Q: The target is UPF0102 protein HMPREF1141_3083 from Eubacteriales, and the binder is an antibody Fv.

Target: MDNHSGKTGETYVADLLEQRGCRILCRNYHSRFGEIDIIAQDGGYLVFVEVKTRGKRCFGVPQEAVTASKRRKLILTASQYLSEHDSGLQPRFDVAVVRTDEAEQVVLTEYFENAFDAEGCFA

Starting design: VH: QVQLQESGPGLVKPSQTLSLTCSFSGFSLDTYEMGVGWIRQPSGKGLEWLAHIWFSGFEKYNPSLKSRLTISKDTSKNQVSLKITSVTAADTAVYFCAHISIFSMSLDYWGQGTLVTVSS VL: DIQMTQSTSSLSASVGDRVTITCRASQSVHNSLNWYQQKPGKAVKLLIYYASKLQSGVPSRFSGSGSGTDYTLTISSLQQEDFATYFCQQGFGNPITFGQGTKLEIK

In silico complex, binder last:
Amino acid sequence: MDNHSGKTGETYVADLLEQRGCRILCRNYHSRFGEIDIIAQDGGYLVFVEVKTRGKRCFGVPQEAVTASKRRKLILTASQYLSEHDSGLQPRFDVAVVRTDEAEQVVLTEYFENAFDAEGCFA
Amino acid sequence: QVQLQESGPGLVKPSQTLSLTCSFSGFSLDTYEMGVGWIRQPSGKGLEWLAHIWFSGFEKYNPSLKSRLTISKDTSKNQVSLKITSVTAADTAVYFCAHISIFSMSLDYWGQGTLVTVSS
Amino acid sequence: DIQMTQSTSSLSASVGDRVTITCRASQSVHNSLNWYQQKPGKAVKLLIYYASKLQSGVPSRFSGSGSGTDYTLTISSLQQEDFATYFCQQGFGNPITFGQGTKLEIK
């Protein structure tokens, strides 16, 4: 039974978000600072999603899913998106961790809403 | 610390162009996810947002005034300027510039304001 | 345009009182609601952002609450220096709009 075969971790997360009622607005948005994997609307939120894919033999649950350097790049890229688009929605940063097996099939997904906050980054 | 200061002509005749400059320190418009905006307040009246410009150079204008407004930045001088064309007595107000945060859409720090009077 | 209505234009209270100032939006602003203090001859000061978050350097007697269309600024124990006009502002829609203001007079 081919279930999730051939999907990337990002595509799997995008499908999951749509199933839970989110609207996908953009994928692989680039700025000079970096890239955001998925941008979605979740009700009153504008959600910036980082997808981390871990293969076989990856160690367990991460202590912090995204480094400080990566968080800064995500925040800067999100602010570029916000400056270009009138949304009015509340920004939120989420992290999805996707584990795959040797056949690149998704075997586990962990989703962290509001994984970090932009407000203190630029003090 | 963040500081902003408005400068302007004080008195402008009707039909002329009002030019205002906001000079700021304590942040750079190139490196932060923020902008600078202009707000005015006629005597004894409420606050009216006019325009703001983001670090990216994208400009936002109050739709009711957009045909008369031009906002611009000079990042190397830490300045943001506003021009209002074809002024009338209705444009008499205290003009403020303010730091605006893109993530909260809040006006975090304000200048003290500068009075502009439009009079013959 | 999203209209912001502060139903009370002027409010009188004594030092030590708990004061509540309300703000109503013509449509939901999804907690994109900020509160400001204005004193004559002084720069406007941000007090509360995102409905309930306290700006750095603002005394803890100030708080904000609410959601949707109805928002509240509360001063838990009024001080002499709190004599001012208070404005709400929404950042959800274009244009950005402000309430008309509530002047707080201290007896």
């Amino acid at each position: 039974m081919d279930n999730h075969s051939g999907k990337t971790g990002e595509t799997y997360v995008a499908d999951l978000l749509e199933q839970r009622g989110c609207r996908i607005l953009c994928r692989n948005y680039h700025s000079r600072f970096g890239e955001i994997d998925i941008i979605a609307q979740d009700g009153g939120y504008l959600v910036f999603v980082e997808v981390k894919t871990r293969g076989k033999r990856c160690f367990g649950v991460p202590q912090e899913a995204v480094t400080a350097s990566k968080r800064r790049k995500l925040i800067l890229t999100a602010s570029q998106y916000l400056s270009e688009h009138d949304s009015g929605l509340q920004p939120r940063f989420d992290v999805a961790v996707v584990r795959t097996d040797e056949a690149e099939q998704v075997v586990l997904t962990e989703y962290f809403e509001n994984a970090f906050d932009a407000e203190g980054c630029f003090a | 610390q963040v500081q902003l200061q408005e400068s302007g002509p004080g008195l402008v005749k009707p039909s002329q162009t009002l030019s205002l400059t906001c000079s700021f320190s304590g942040f750079s418009l190139d490196t932060y996810e923020m902008g600078v905006g202009w707000i005015r307040q006629p005597s004894g009246k409420g606050l009216e947002w006019l325009a703001h410009i983001w670090f990216s150079g994208f400009e936002k204008y109050n739709p009711s005034l957009k045909s008369r407004l031009t906002i611009s930045k000079d990042t190397s001088k830490n300045q943001v300027s506003l021009k209002i064309t074809s002024v009338t007595a209705a444009d008499t107000a205290v003009y403020f510039c303010a730091h605006i945060s893109i993530f909260s859409m809040s006006l975090d720090y304000w200048g003290q304001g500068t009075l502009v009077t439009v009079s013959s | 345009d999203i209209q912001m209505t502060q139903s009370t234009s002027s409010l009188s209270a004594s030092v030590g009182d708990r004061v509540t100032i309300t703000c109503r939006a013509s449509q939901s602003v999804h907690n994109s609601l900020n509160w400001y203090q204005q004193k004559p001859g002084k720069a406007v000061k941000l007090l509360i952002y995102y409905a309930s978050k306290l700006q750095s350097g603002v005394p803890s007697r100030f708080s904000g609450s609410g959601s949707g269309t109805d928002y509240t600024l509360t001063i838990s124990s009024l001080q002499q220096e709190d004599f001012a006009t208070y404005f709400c502002q929404q950042g959800f829609g274009n244009p950005i709009t402000f309430g008309q203001g509530t002047k707080l007079e201290i007896k």

How does this design sit?

A: Every complex here is a model, and every binding outcome a prediction rather than a measurement. H: and L: mark the antibody's heavy and light chains, each numbered sequentially; target residues have no prefix.

In CDR-H3, H:F103 nestles among I75, S79, L82, P91, F93 and A118. The CDR-H2 aromatics gather around S83 on a target helix, while the light chain reaches G44, G88 through Q90, and E119.

Q: What happens with H:I102F and L:F92N?

A: H:I102 rests against S79, L82 and S83, and L:F92 against G88 and L89. Computed binding drops sharply. The mutant cannot be placed reliably, so crowding at the helix and lost loop packing are only possible explanations.

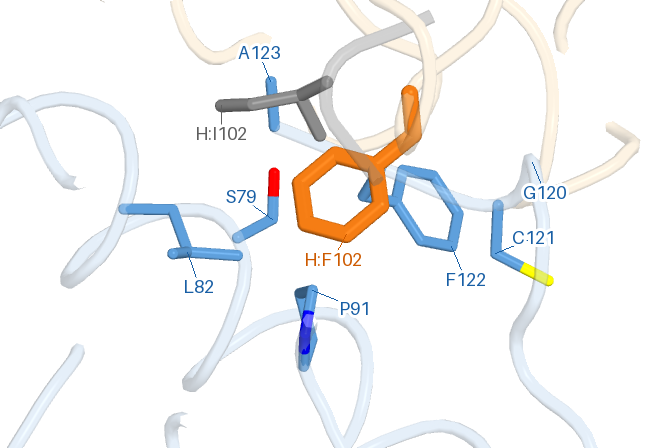
H:I102F near S79, L82 and P91, with the old side chain gray, the new orange and target residues blue. Only one of the repeated predictions is pictured each time, with dashes for its possible hydrogen bonds; a bond that most other predictions lack is treated as absent in the text.

Q: And H:S101K, L:Y50F and L:N94S?

A: Only L:Y50 has a lasting contact, with Q90. The modelled interface improves greatly, making this the current lead. L:F50 merely grazes Q90, and the other two form nothing persistent. Elsewhere, H:E33 gains a salt bridge with R72, H:Y32 hydrogen-bonds to Q80, and H:F103 reaches A78, suggesting an indirect benefit.

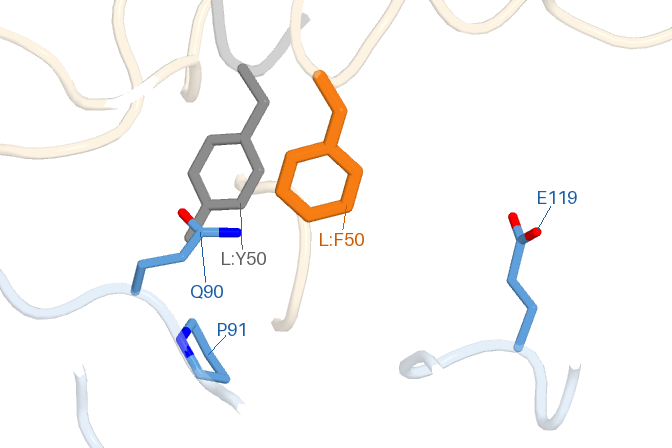
L:Y50F beside Q90, P91 and E119.

Q: What about H:F103Y with L:K53Q?

A: H:F103 occupies its largely hydrophobic pocket, and L:K53 pairs with D117. Computed binding goes down. The tyrosine hydrogen-bonds to the I75 and S79 backbone, but the A78 contact and D117 salt bridge disappear. Burying a hydroxyl or losing the charge pair could be responsible.

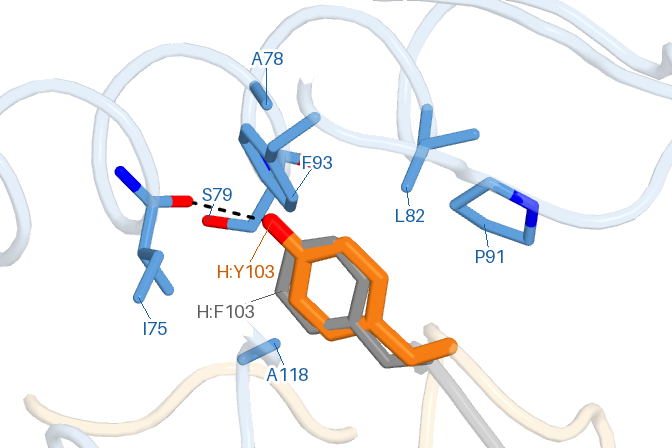
H:F103Y among I75, A78, S79 and F93.

Q: How do H:F55L and H:F58K fare?

A: H:F55 covers S79, Q80 and S83; H:F58 covers S83 and E84. The modelled interface deteriorates badly. The leucine disengages, the lysine keeps only S83, and H:Y32 loses its L76 contact and Q80 hydrogen bond. Broad rings probably cover this helix better.

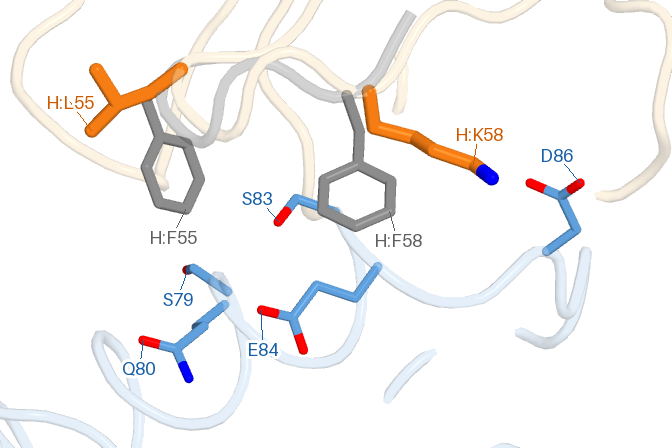
H:F58K and H:F55L along S79, S83 and E84.

Q: What follows from H:Y32F, H:E33P and H:F103P?

A: H:Y32 meets F33, L76 and Q80, H:E33 meets R72, L76 and S79, and H:F103 fills the pocket. Computed binding falls steeply, with no dependable pose. The prolines remove a charge and a ring, and may also distort both loops.

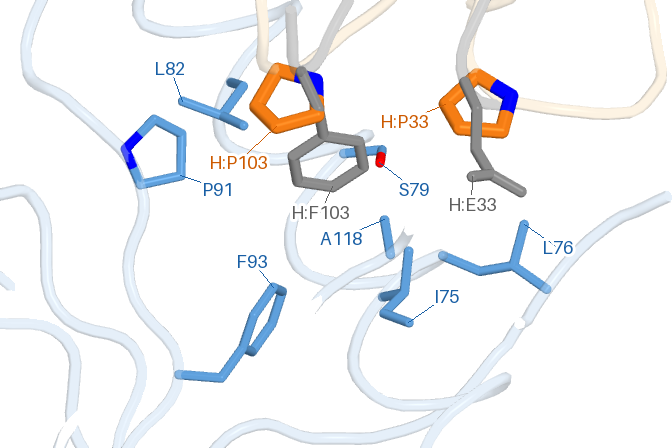
H:F103P and H:E33P near I75, L76 and L82.

Q: And H:M105R, L:V29I and L:F50Y?

A: The first two positions lack stable contacts, while L:F50 brushes Q90. Computed binding goes up, and this becomes the current lead. The restored tyrosine lies against Q90 and P91, and H:R105 skims S87 and G88. Added packing may outweigh the lost Q80 hydrogen bond and D117 salt bridge, though no mutation is isolated.

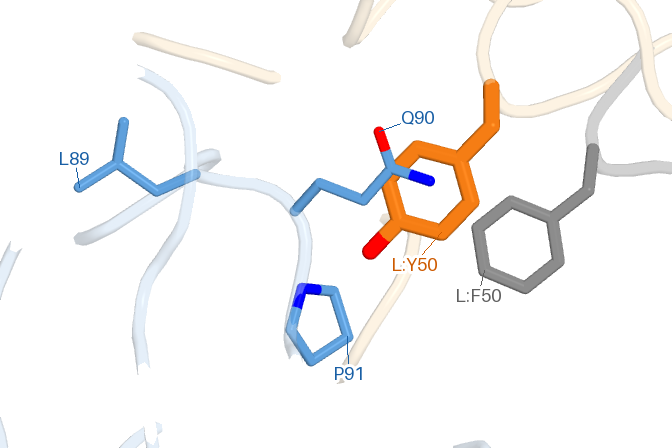
L:F50Y beside L89, Q90 and P91.

Q: What do H:W54H, L:Y50W and L:S94H do?

A: H:W54 touches S83, L:Y50 touches Q90 and P91, and L:S94 just reaches D86. There is a large fall in computed binding. All the replacements keep those partners, although H:I102 loses S83. The contacts do little to explain a fall this big.

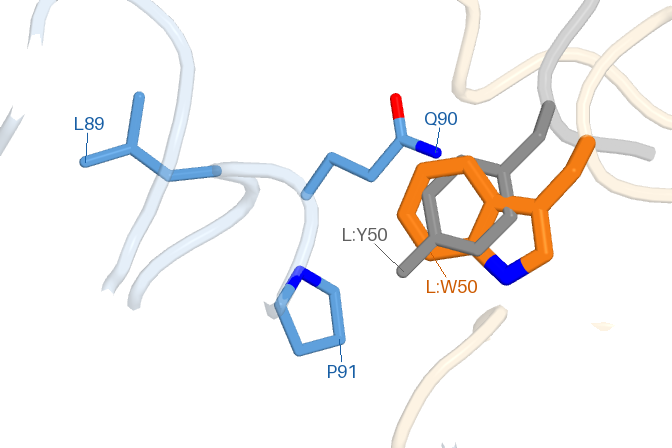
L:Y50W next to Q90 and P91.

Q: How about H:E33G, H:S56N and L:S94T?

A: H:E33 pairs with R72 and touches S79, H:S56 hydrogen-bonds to S83, and L:S94 grazes D86. The modelled interface deteriorates. The asparagine preserves the S83 bond and the threonine adds one to D86, but glycine gives up the salt bridge, plausibly the greater cost. H:F103 also trades S79 for F122.

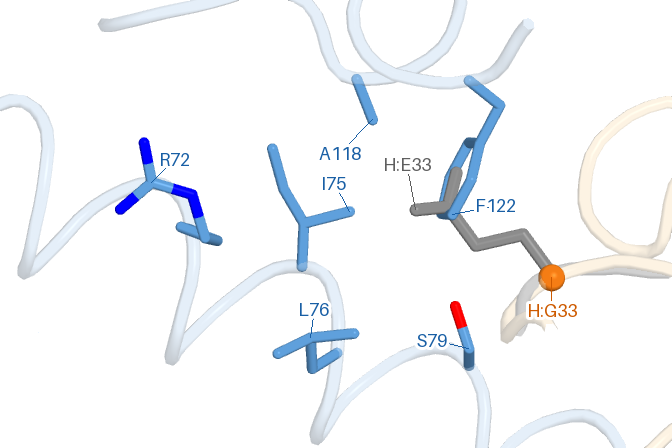
H:E33G near R72, S79 and F122.

Q: Suppose H:S56N comes with H:F103I?

A: The serine bonds to S83, and the phenylalanine spans the pocket. Computed binding goes far down. The asparagine again keeps the bond, but the isoleucine reaches only L82, P91 and A118, and H:E33 loses S79. An underfilled pocket is the likely cause.

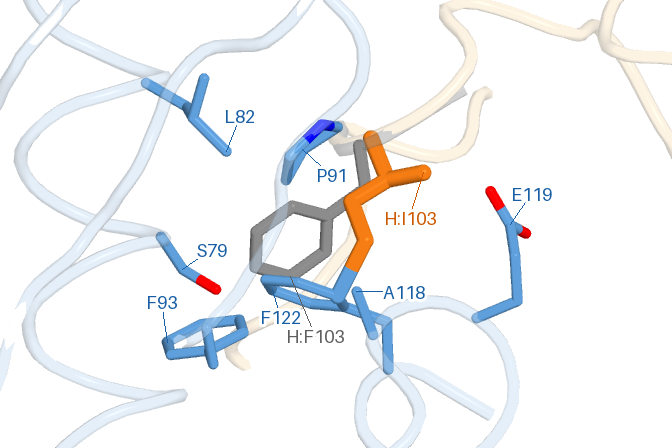
H:F103I among L82, P91, F93 and A118.

Q: What comes of H:R105Q and L:Y50Q?

A: H:R105 lightly touches S87 and G88, while L:Y50 rests on Q90 and P91. The modelled interface improves, so both mutations enter the current lead. H:Q105 holds no contact and L:Q50 only brushes Q90. Although H:Y32 loses a hydrogen bond to R32, L:Y49 bonds to E119 and L:K53 regains D117. Those neighboring polar contacts may account for the gain.

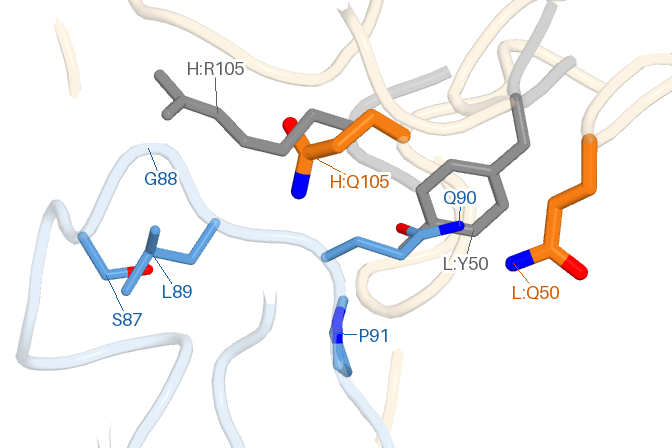
L:Y50Q and H:R105Q near S87, G88, Q90 and P91.

Q: And H:F58R with L:H30L?

A: H:F58 lies against S83 and E84, and L:H30 against G44 and Q90. Computed binding is essentially unchanged, and the current lead stays. The arginine leaves S83 but bonds to the E84 backbone and pairs with D86. The leucine adds Y45, while L:F92 loses G88. Gains and losses seem to cancel.

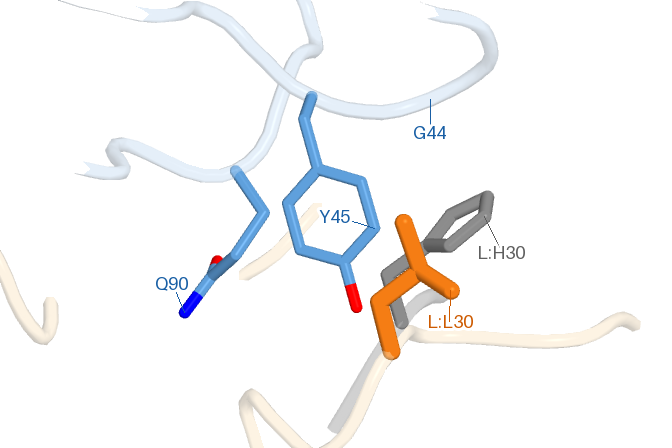
L:H30L beside G44, Y45 and Q90.

Q: What about H:F103L, L:H30S and L:K53Y?

A: These positions respectively fill the pocket, touch G44 and Q90, and pair with D117. The modelled interface deteriorates severely. The leucine retains only L82 and P91, the serine meets Y45 and Q90, and the tyrosine leans on D117. The R72 and D117 salt bridges and E119 hydrogen bond vanish, probably compounding poor pocket filling.

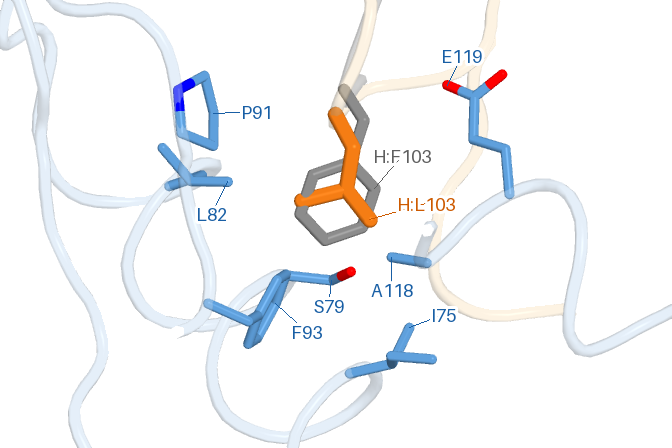
H:F103L among I75, L82, P91 and F93.

Q: How does H:E33G fare alongside L:Q50Y?

A: H:E33 engages R72 and S79, and L:Q50 skims Q90. Computed binding plunges. The glycine only grazes S79 and F122, and the tyrosine makes faint contact with Q90 and P91. Losing the R72 salt bridge again looks costly, though the tyrosine may contribute.

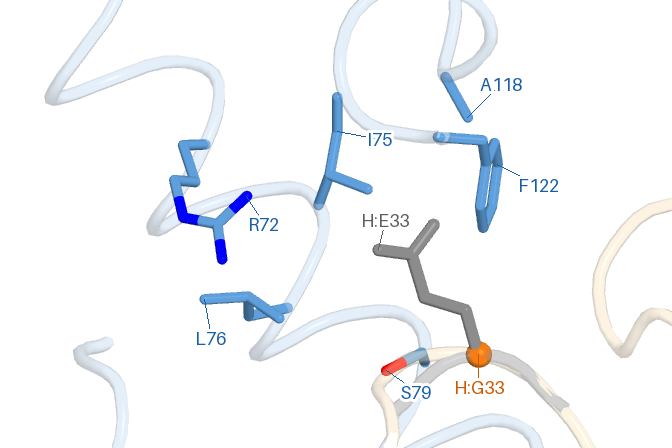
H:E33G with R72, L76 and S79.

Q: And H:E33W with H:I102L?

A: H:E33 has those same partners, and H:I102 sits against S79, L82 and S83. The modelled interface deteriorates greatly. No trustworthy pose emerges, but lost charge pairing or a poor fit against the helix could explain it.

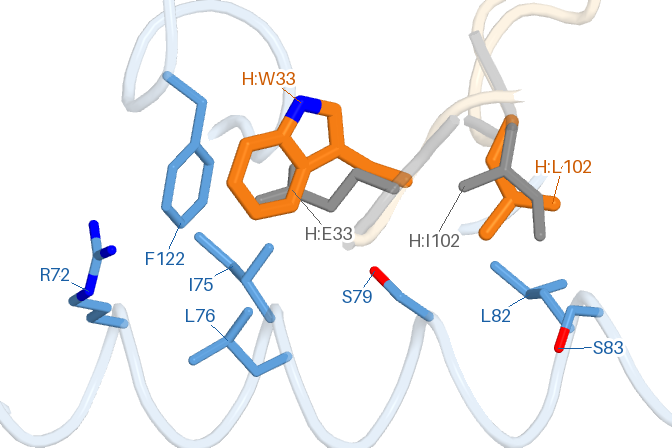
H:E33W and H:I102L near R72, S79 and L82.

Q: What happens with L:N31D and L:S32D?

A: L:N31 has no regular partner, and L:S32 just brushes Q90. Computed binding goes down heavily, and the mutant's placement is uncertain. The added negative charges might be repelled by D117 and E119, but no contacts establish that.

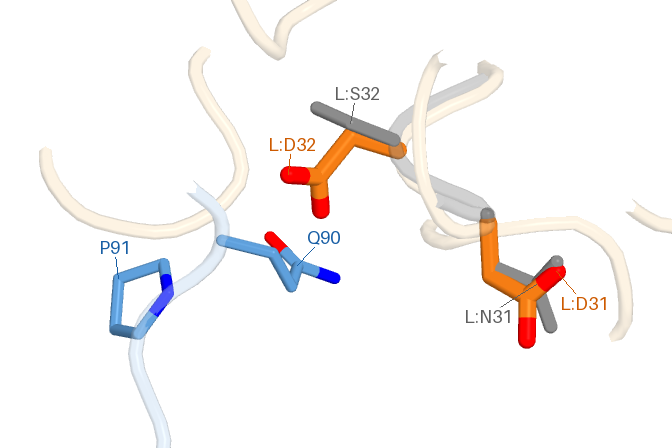
L:S32D and L:N31D near Q90 and P91, overlaid on the current lead's pose.

Q: Which design comes out best overall?

A: The one that adds H:R105Q and L:Y50Q: VH: QVQLQESGPGLVKPSQTLSLTCSFSGFSLDTYEMGVGWIRQPSGKGLEWLAHIWFSGFEKYNPSLKSRLTISKDTSKNQVSLKITSVTAADTAVYFCAHIKIFSQSLDYWGQGTLVTVSS VL: DIQMTQSTSSLSASVGDRVTITCRASQSIHNSLNWYQQKPGKAVKLLIYQASKLQSGVPSRFSGSGSGTDYTLTISSLQQEDFATYFCQQGFGSPITFGQGTKLEIK

Relative to the start, it carries H:S101K, H:M105Q, L:V29I, L:Y50Q and L:N94S. Its computed binding is far higher, and its interface is confidently modelled.

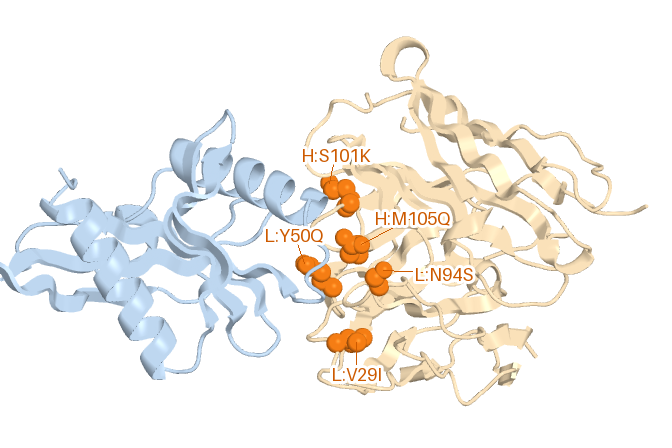
The final complex, with the target pale blue, the binder pale orange and side chains differing from the start as orange spheres.

Q: What does this target want from a binder?

A: The predictions favor phenylalanine at H:103 for the hydrophobic pocket and glutamate at H:33 opposite R72. Along the helix, they favor H:I102, aromatics at H:32, H:54 and H:55, and a hydrogen bond from H:56 to S83. H:58 appears to accept phenylalanine or arginine. On the light chain, they favor L:F92 against G88 and L89, with L:Y49 and L:K53 meeting the acidic E119 and D117.

Mutants fare worse when they shrink the pocket residue or add a hydroxyl to it, remove the H:33 charge, trim the rings at H:54 or H:55, or put acids at L:31 and L:32. Since the mutations all come in combinations, each preference remains an inference.